# Shaping a minibinder against a fungal tautomerase-like protein

The target is a tautomerase cis-CaaD-like domain-containing protein from Mytilinidiaceae, possibly represented here by a single domain. Its binding site combines helical surfaces with neighbouring loops and a little strand. All structures and effects on binding described here are computed, and none has been tested by experiment.

Target sequence: MPFYDIHHHFPLDQTQRGEIASRITALHCTHFTTPSLFLNIRFTQDDAKNISTYVGGERVGINYIHAHIRPRKTPADSEVRELYNSLIIQIAAIWQDILGYSAYRETGSLETPMNPHSVFVLDDIAAGYEQGFLLPEAGGDKRWIEENMREFERRANAEAPCEDHDMQRLVKEIHAREDLS

Starting binder, 74 residues: MYRIKEEEFTDREVRNLITLLRYWKEIGEAPPNYKGTVFEAVLDAAESAESAEARRAVLSELIAQAEEILERRR

Co-folded model of the target and the binder:
Amino acid sequence: MPFYDIHHHFPLDQTQRGEIASRITALHCTHFTTPSLFLNIRFTQDDAKNISTYVGGERVGINYIHAHIRPRKTPADSEVRELYNSLIIQIAAIWQDILGYSAYRETGSLETPMNPHSVFVLDDIAAGYEQGFLLPEAGGDKRWIEENMREFERRANAEAPCEDHDMQRLVKEIHAREDLS
Amino acid sequence: MYRIKEEEFTDREVRNLITLLRYWKEIGEAPPNYKGTVFEAVLDAAESAESAEARRAVLSELIAQAEEILERRR
Repeated sequence: MPFYDIHHHFPLDQTQRGEIASRITALHCTHFTTPSLFLNIRFTQDDAKNISTYVGGERVGINYIHAHIRPRKTPADSEVRELYNSLIIQIAAIWQDILGYSAYRETGSLETPMNPHSVFVLDDIAAGYEQGFLLPEAGGDKRWIEENMREFERRANAEAPCEDHDMQRLVKEIHAREDLS
Repeated sequence: MYRIKEEEFTDREVRNLITLLRYWKEIGEAPPNYKGTVFEAVLDAAESAESAEARRAVLSELIAQAEEILERRR
């Protein structure tokens, strides 16, 4: 139920974007009890001729990622920050694996122009609406799935011309994932 | 004419090279910080061009070579 807003300066193709999106989706679903249908990612390429980003007062084209998530009820403590830091580090590693390179095998990775400048977690989704459903609070996903399972199945079982392939995939995922069922 | 040594690059690296070459062709400026990377020799071939016009032709040829590499590896 997150929204990943990915800004890039370099012209990524649909294969590169697709791999990043797939890996971030899997990562988020591993860290949280979130069905993948409710994970949203947007890519925006900035205007390379009209750079509008500044770092340290200098105008520079950068790649950056804002991960918008639902806030936790627990007051900010070391466990919540460690969870967010773990997510951030793994997002950066996914990006570097897909868009990075080694400068020669013996020297290890070098900073590349396609590396992310920054990855921020913003726990600012106070409420949401997706696929016709109001979203639960963070951590309430399993109960929310139980409460709506009948409607998920009703939409997944709809026949042509009202087929709902998204709901079919959702129901299949719920049955396959022990943490959702 | 510079020939990309395809055995030196993974499929991901070839895609990343295409991204850098397209950036250069579109903007008219070399990508920052490419020296010392696995792409240095390829991008130096474009940097060595005598003029902006010659450079665009080199960049177009390098993009075509890289795209062909990916197509053959499919």

The binder meets the site mainly through its first helix and the following loop. Each mutant is made from, and compared with, the current lead, initially the starting binder. Substitutions always refer to the binder.

## 1. Thr19 to Ser

Thr19, in the first helix, rests against target Pro11 and Met114 and hydrogen-bonds to target Gln16. What does removing its methyl group do?

Result: Predicted affinity rises sharply, and this mutant becomes the current lead. Ser19 keeps the Gln16 bond, trades Met114 for target Phe10, and adds a hydrogen bond to the Pro11 backbone. The smaller side chain probably lets the hydroxyl settle closer to this loop.

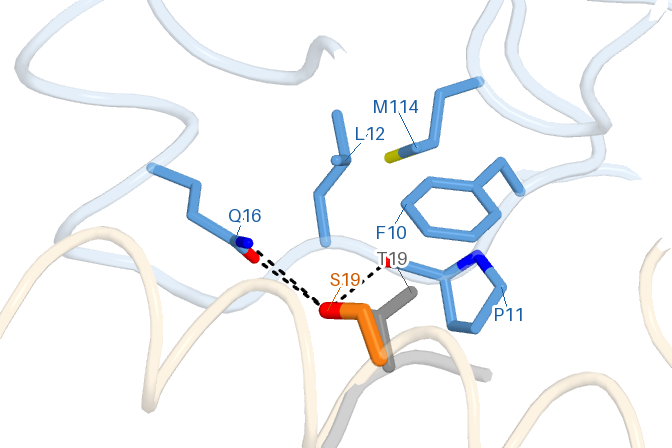
Thr19 (gray) to Ser (orange), with target Phe10, Pro11, Gln16 and Met114 in blue. The close-ups each come from a single predicted structure, whose polar contacts are dashed; some don't hold up in repeat predictions, and the text doesn't count them.

## 2. Arg15 to His

Arg15, a turn earlier, forms a salt bridge with target Asp13, hydrogen-bonds to target Thr15 and touches target Gln16. How does histidine compare?

Result: The modelled interaction gets stronger, so His15 is kept. It hydrogen-bonds to Asp13, lies against all three residues, and bonds to Gln16 through its backbone. A compact ring may fit here better than a long, flexible cation.

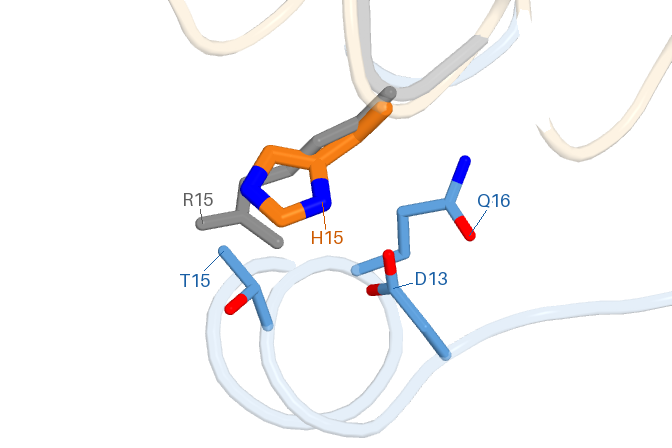
Arg15 to His, beside target Asp13, Thr15 and Gln16.

## 3. Tyr23 to Ile

Tyr23, in the first helix, lies against target Phe10, Pro11 and Pro113. Can an aliphatic side chain do this job?

Result: The mutant is far less likely to bind, by the model, and is dropped. It has no reliable bound arrangement to inspect, but isoleucine plausibly lacks the reach and flat face needed to span these target rings.

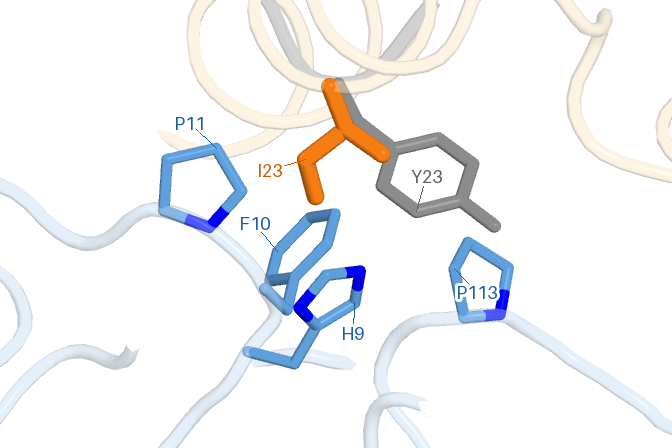
Tyr23 to Ile, overlaid on the earlier pose with target Phe10, Pro11 and Pro113.

## 4. Pro32 to Val and Asn33 to Leu

In the binder's loop, Pro32 touches target Glu111 and Pro113. Asn33 touches target Leu110 and hydrogen-bonds to the Glu111 backbone. What happens with two branched hydrophobic residues?

Result: The pair is predicted to be severely damaging, and the lead stands. Val32 retains only a backbone bond to target Tyr101, while Leu33 touches target Thr112 instead of its old partners. The loop may be reshaped, though neither substitution can be blamed alone.

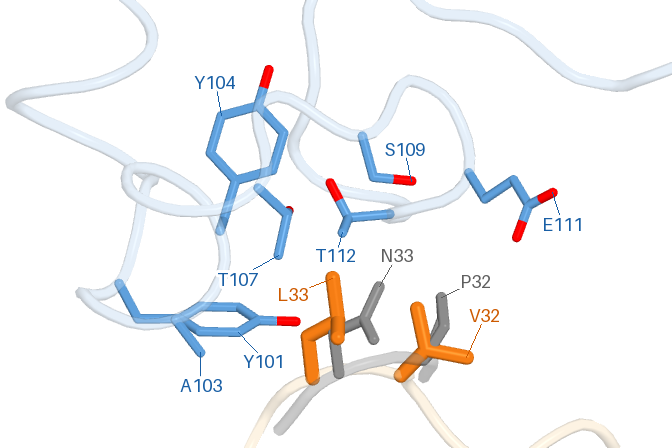
Pro32 to Val and Asn33 to Leu, near target Tyr101, Glu111 and Thr112.

## 5. Glu13 to Thr and Gly36 to Glu

Neither Glu13, in the first helix, nor Gly36, in the loop, has a lasting target contact. Does changing them matter?

Result: The mutant is inferior by the score and is set aside. Thr13 finds no partner, Glu36 only grazes target Gly100, and binder residues 31 to 33 lose contacts. An indirect effect on the loop seems possible, with either substitution a candidate.

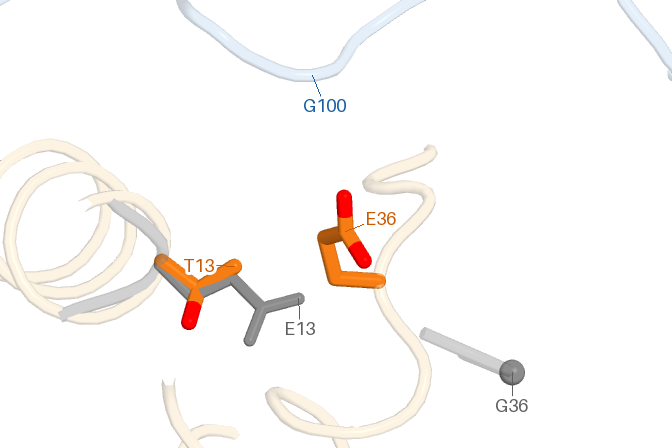
Glu13 to Thr and Gly36 to Glu, with the old binder overlaid on the new pose near target Gly100.

## 6. Glu26 to Met

Glu26, late in the first helix, just brushes target Pro11, Gln45 and Ala48. What about an uncharged chain of similar length?

Result: The substitution is predicted to be advantageous and joins the lead. Met26 settles against target His9, Pro11 and Ala48, a patch that probably suits a flexible nonpolar chain better than a carboxylate.

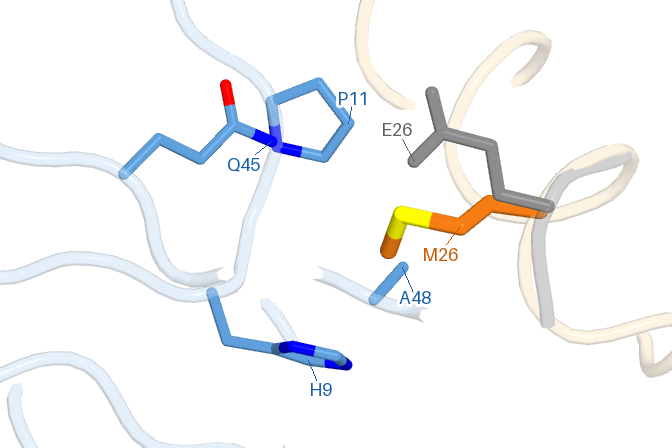
Glu26 to Met, among target His9, Pro11, Gln45 and Ala48.

## 7. Gly36 to Lys

Gly36 still has no steady partner on the target. How does a long, positive side chain fare?

Result: Predicted affinity falls, so glycine stays. Lys36 reaches target Leu110, but binder Leu20, Pro32 and Tyr34 lose contacts with target Tyr101. Mutants carrying either charge here do worse, suggesting that the loop relies on glycine's small size or backbone freedom.

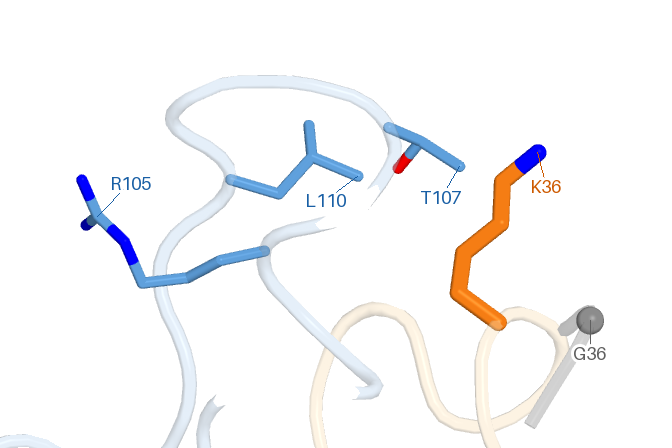
Gly36 to Lys, near target Arg105, Thr107 and Leu110.

## 8. Arg22 to Lys, Ile27 to Tyr and Arg56 to Ala

In the first helix, Arg22 rests on target Pro11 and Ile27 skims target His9. Arg56, in the third helix, has no stable target contact. What do these substitutions do together?

Result: The modelled interaction strengthens, and all three are carried forward. Lys22 stays on Pro11, and Ala56 finds no partner. Tyr27 lies against target His9 and Ala48, hydrogen-bonding to target Gln45 and to both the side chain and backbone of His9. It is the likeliest contributor, although this mutant cannot separate the three.

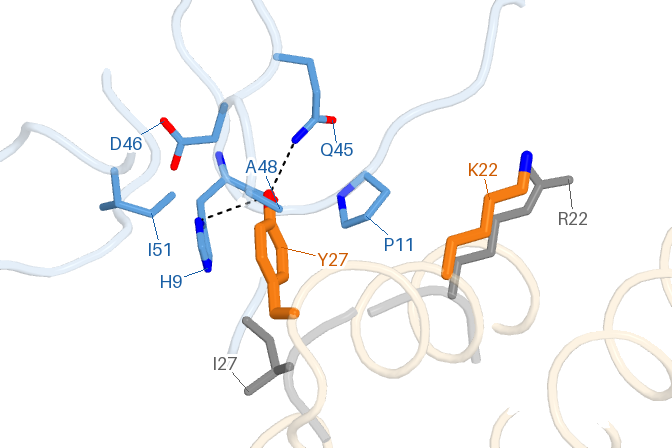
Arg22 to Lys and Ile27 to Tyr, with target His9, Pro11, Gln45 and Ala48.

## 9. Leu20 to Asp

Leu20, midway along the first helix, sits against target Phe10. Is there a place for an acid here?

Result: Predicted affinity drops steeply, and the lead keeps leucine. Asp20 hydrogen-bonds to target Tyr101 but gives up Phe10. That bond probably cannot repay the cost of putting a charge among aromatic rings.

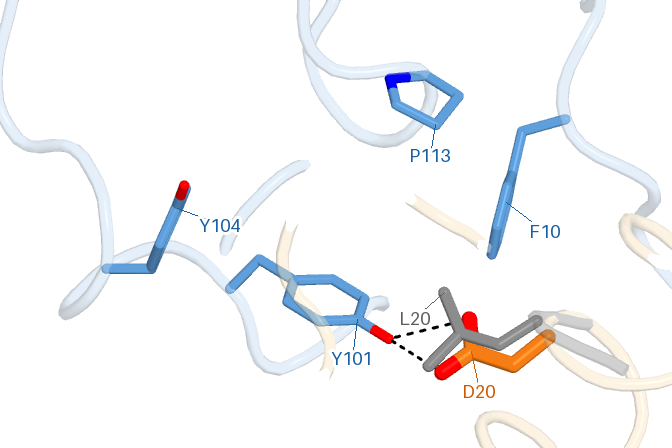
Leu20 to Asp, beside target Phe10, Tyr101 and Tyr104.

## 10. Phe39 to Tyr

Phe39, in the second helix, makes only glancing contact with target Ala103. What does an added hydroxyl do?

Result: By the model, this mutant is less likely to bind, and it is not kept. Tyr39 reaches target Tyr101, but binder Tyr27, Asn33 and Thr37 lose contacts with target Gln45, Tyr104 and Ala103, respectively. The hydroxyl may nudge the binder out of position.

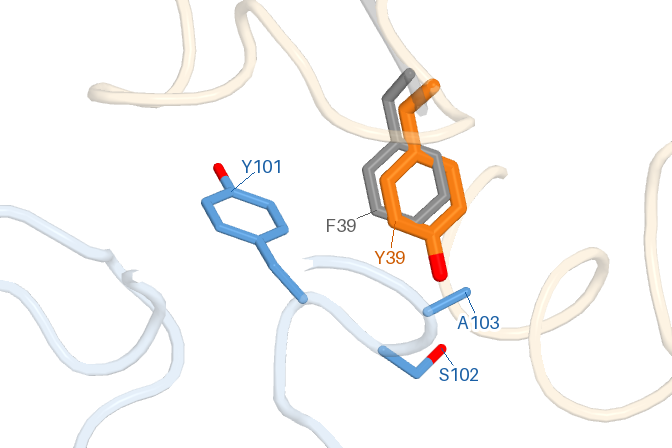
Phe39 to Tyr, near target Tyr101, Ser102 and Ala103.

## 11. Tyr27 to Thr

Tyr27 hydrogen-bonds to target His9 and Gln45 and touches target Ala48. Can a shorter hydroxyl-bearing residue stand in?

Result: The modelled interaction gets weaker, so Tyr27 remains. Thr27 hardly reaches His9 and makes none of those bonds. This single substitution supports a role for tyrosine's length and ring.

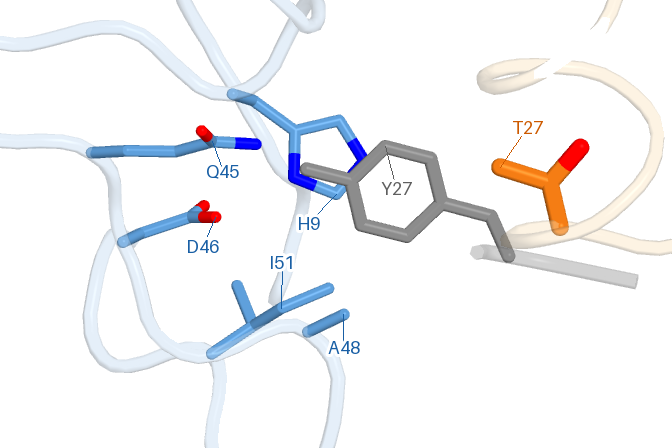
Tyr27 to Thr, facing target His9, Gln45 and Ala48.

## 12. His15 to Arg

His15 hydrogen-bonds to target Asp13 and nestles against target Thr15 and Gln16. How does arginine compare now that other positions have changed?

Result: The reversal is inferior by the score, and histidine stays. Arg15 restores the Asp13 salt bridge but loses the backbone bond to Gln16. Histidine prevails in both backgrounds, suggesting that fit outweighs charge pairing here.

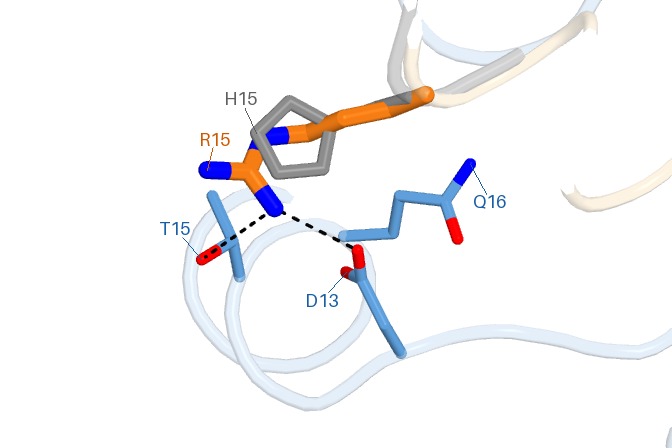
His15 to Arg, beside target Asp13, Thr15 and Gln16.

## 13. Asn33 to Gly and Glu61 to Asp

Asn33, in the loop, now touches target Tyr104 and hydrogen-bonds to target Ser109 and the Glu111 backbone. Glu61, in the third helix, has no lasting target contact. What follows from shortening both?

Result: Predicted affinity rises, and both substitutions enter the lead. Gly33 only brushes those partners, and Asp61 has none, so the contacts do not explain the gain. Glycine might relieve loop strain, but its effect is not isolated.

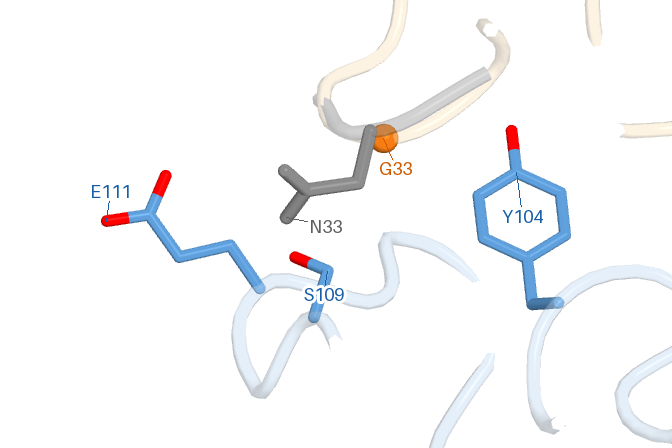
Asn33 to Gly, near target Tyr104, Ser109 and Glu111.

## 14. Pro32 to Ala

Pro32 rests against target Glu111 and Pro113. Will alanine serve in this loop position?

Result: The substitution is predicted to be damaging and is discarded. Ala32 makes only faint contacts in that region. Proline's ring probably supplies both packing surface and rigidity, consistent with the poor showing of the valine-containing mutant.

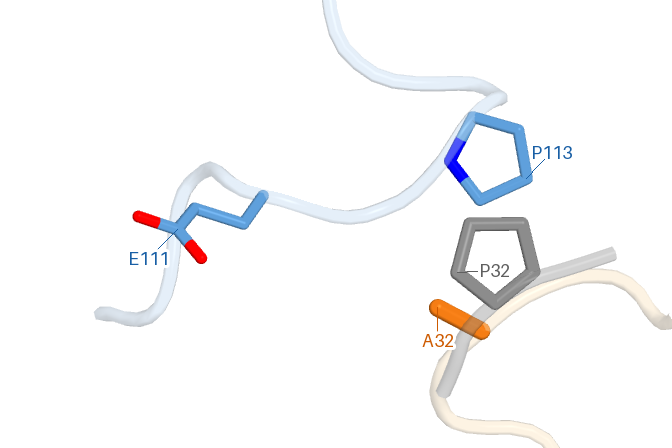
Pro32 to Ala, beside target Glu111 and Pro113.

## 15. His15 to Asn and Leu20 to Ala

His15 engages target Asp13, Thr15 and Gln16, while Leu20 lies against target Phe10 and Tyr104. What happens when both helix residues shrink?

Result: The model finds binding far less likely, and the lead is unchanged. No dependable bound structure emerges. Lost packing at both positions is a plausible cause, but their shares are unknown.

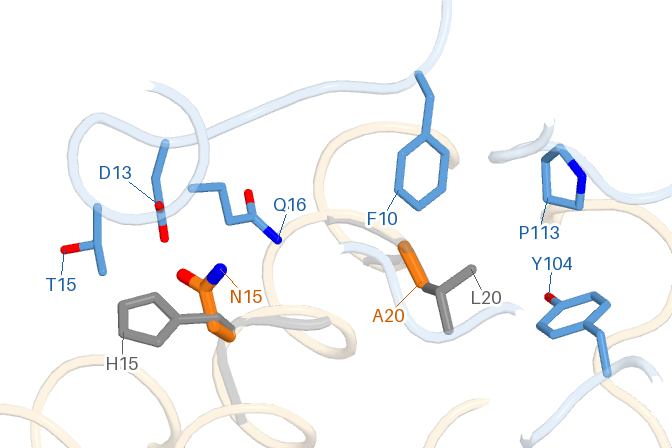
His15 to Asn and Leu20 to Ala, overlaid on the earlier pose with target Phe10, Asp13, Gln16 and Tyr104.

## What this target wants from a binder

The best design is mutant 13, which has a confidently modelled interface and is predicted to bind far better than the starting binder.

Final sequence: MYRIKEEEFTDREVHNLISLLKYWKMYGEAPPGYKGTVFEAVLDAAESAESAEARAAVLSDLIAQAEEILERRR

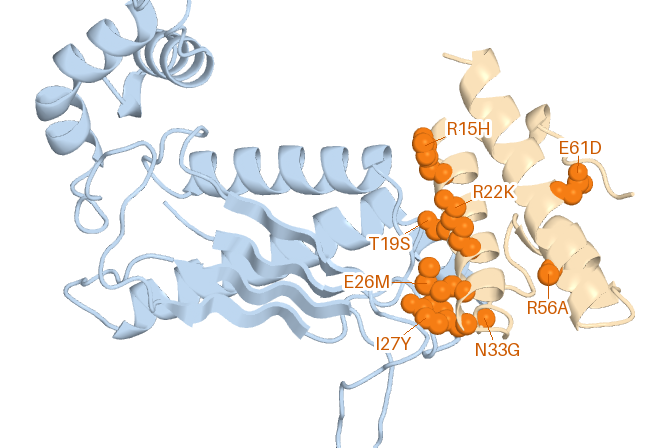
The final complex, with the target pale blue, the binder pale orange and side chains that differ from the start as orange spheres.

The predictions favor a first helix fitted closely to target residues 9 to 16. It carries a compact polar ring at 15, a small hydroxyl at 19, hydrophobic side chains at 20 and 26, and tyrosines at 23 for packing and 27 for packing and hydrogen bonds. Binder Arg12, which forms salt bridges with target Glu19 and Asp97, and binder Asn16, which bonds to the target Ile98 backbone, also support the interface, though neither is varied.

In the binder's loop, the predictions favor proline at 32 and glycine at 36, with glycine at 33 supported only as part of a pair. They disfavor acids at 20 and 26, shorter replacements for the two tyrosines, arginine at 15, charged side chains at 36 and an added hydroxyl at 39. A new contact, even a salt bridge, can accompany weaker predicted binding when the surrounding fit suffers.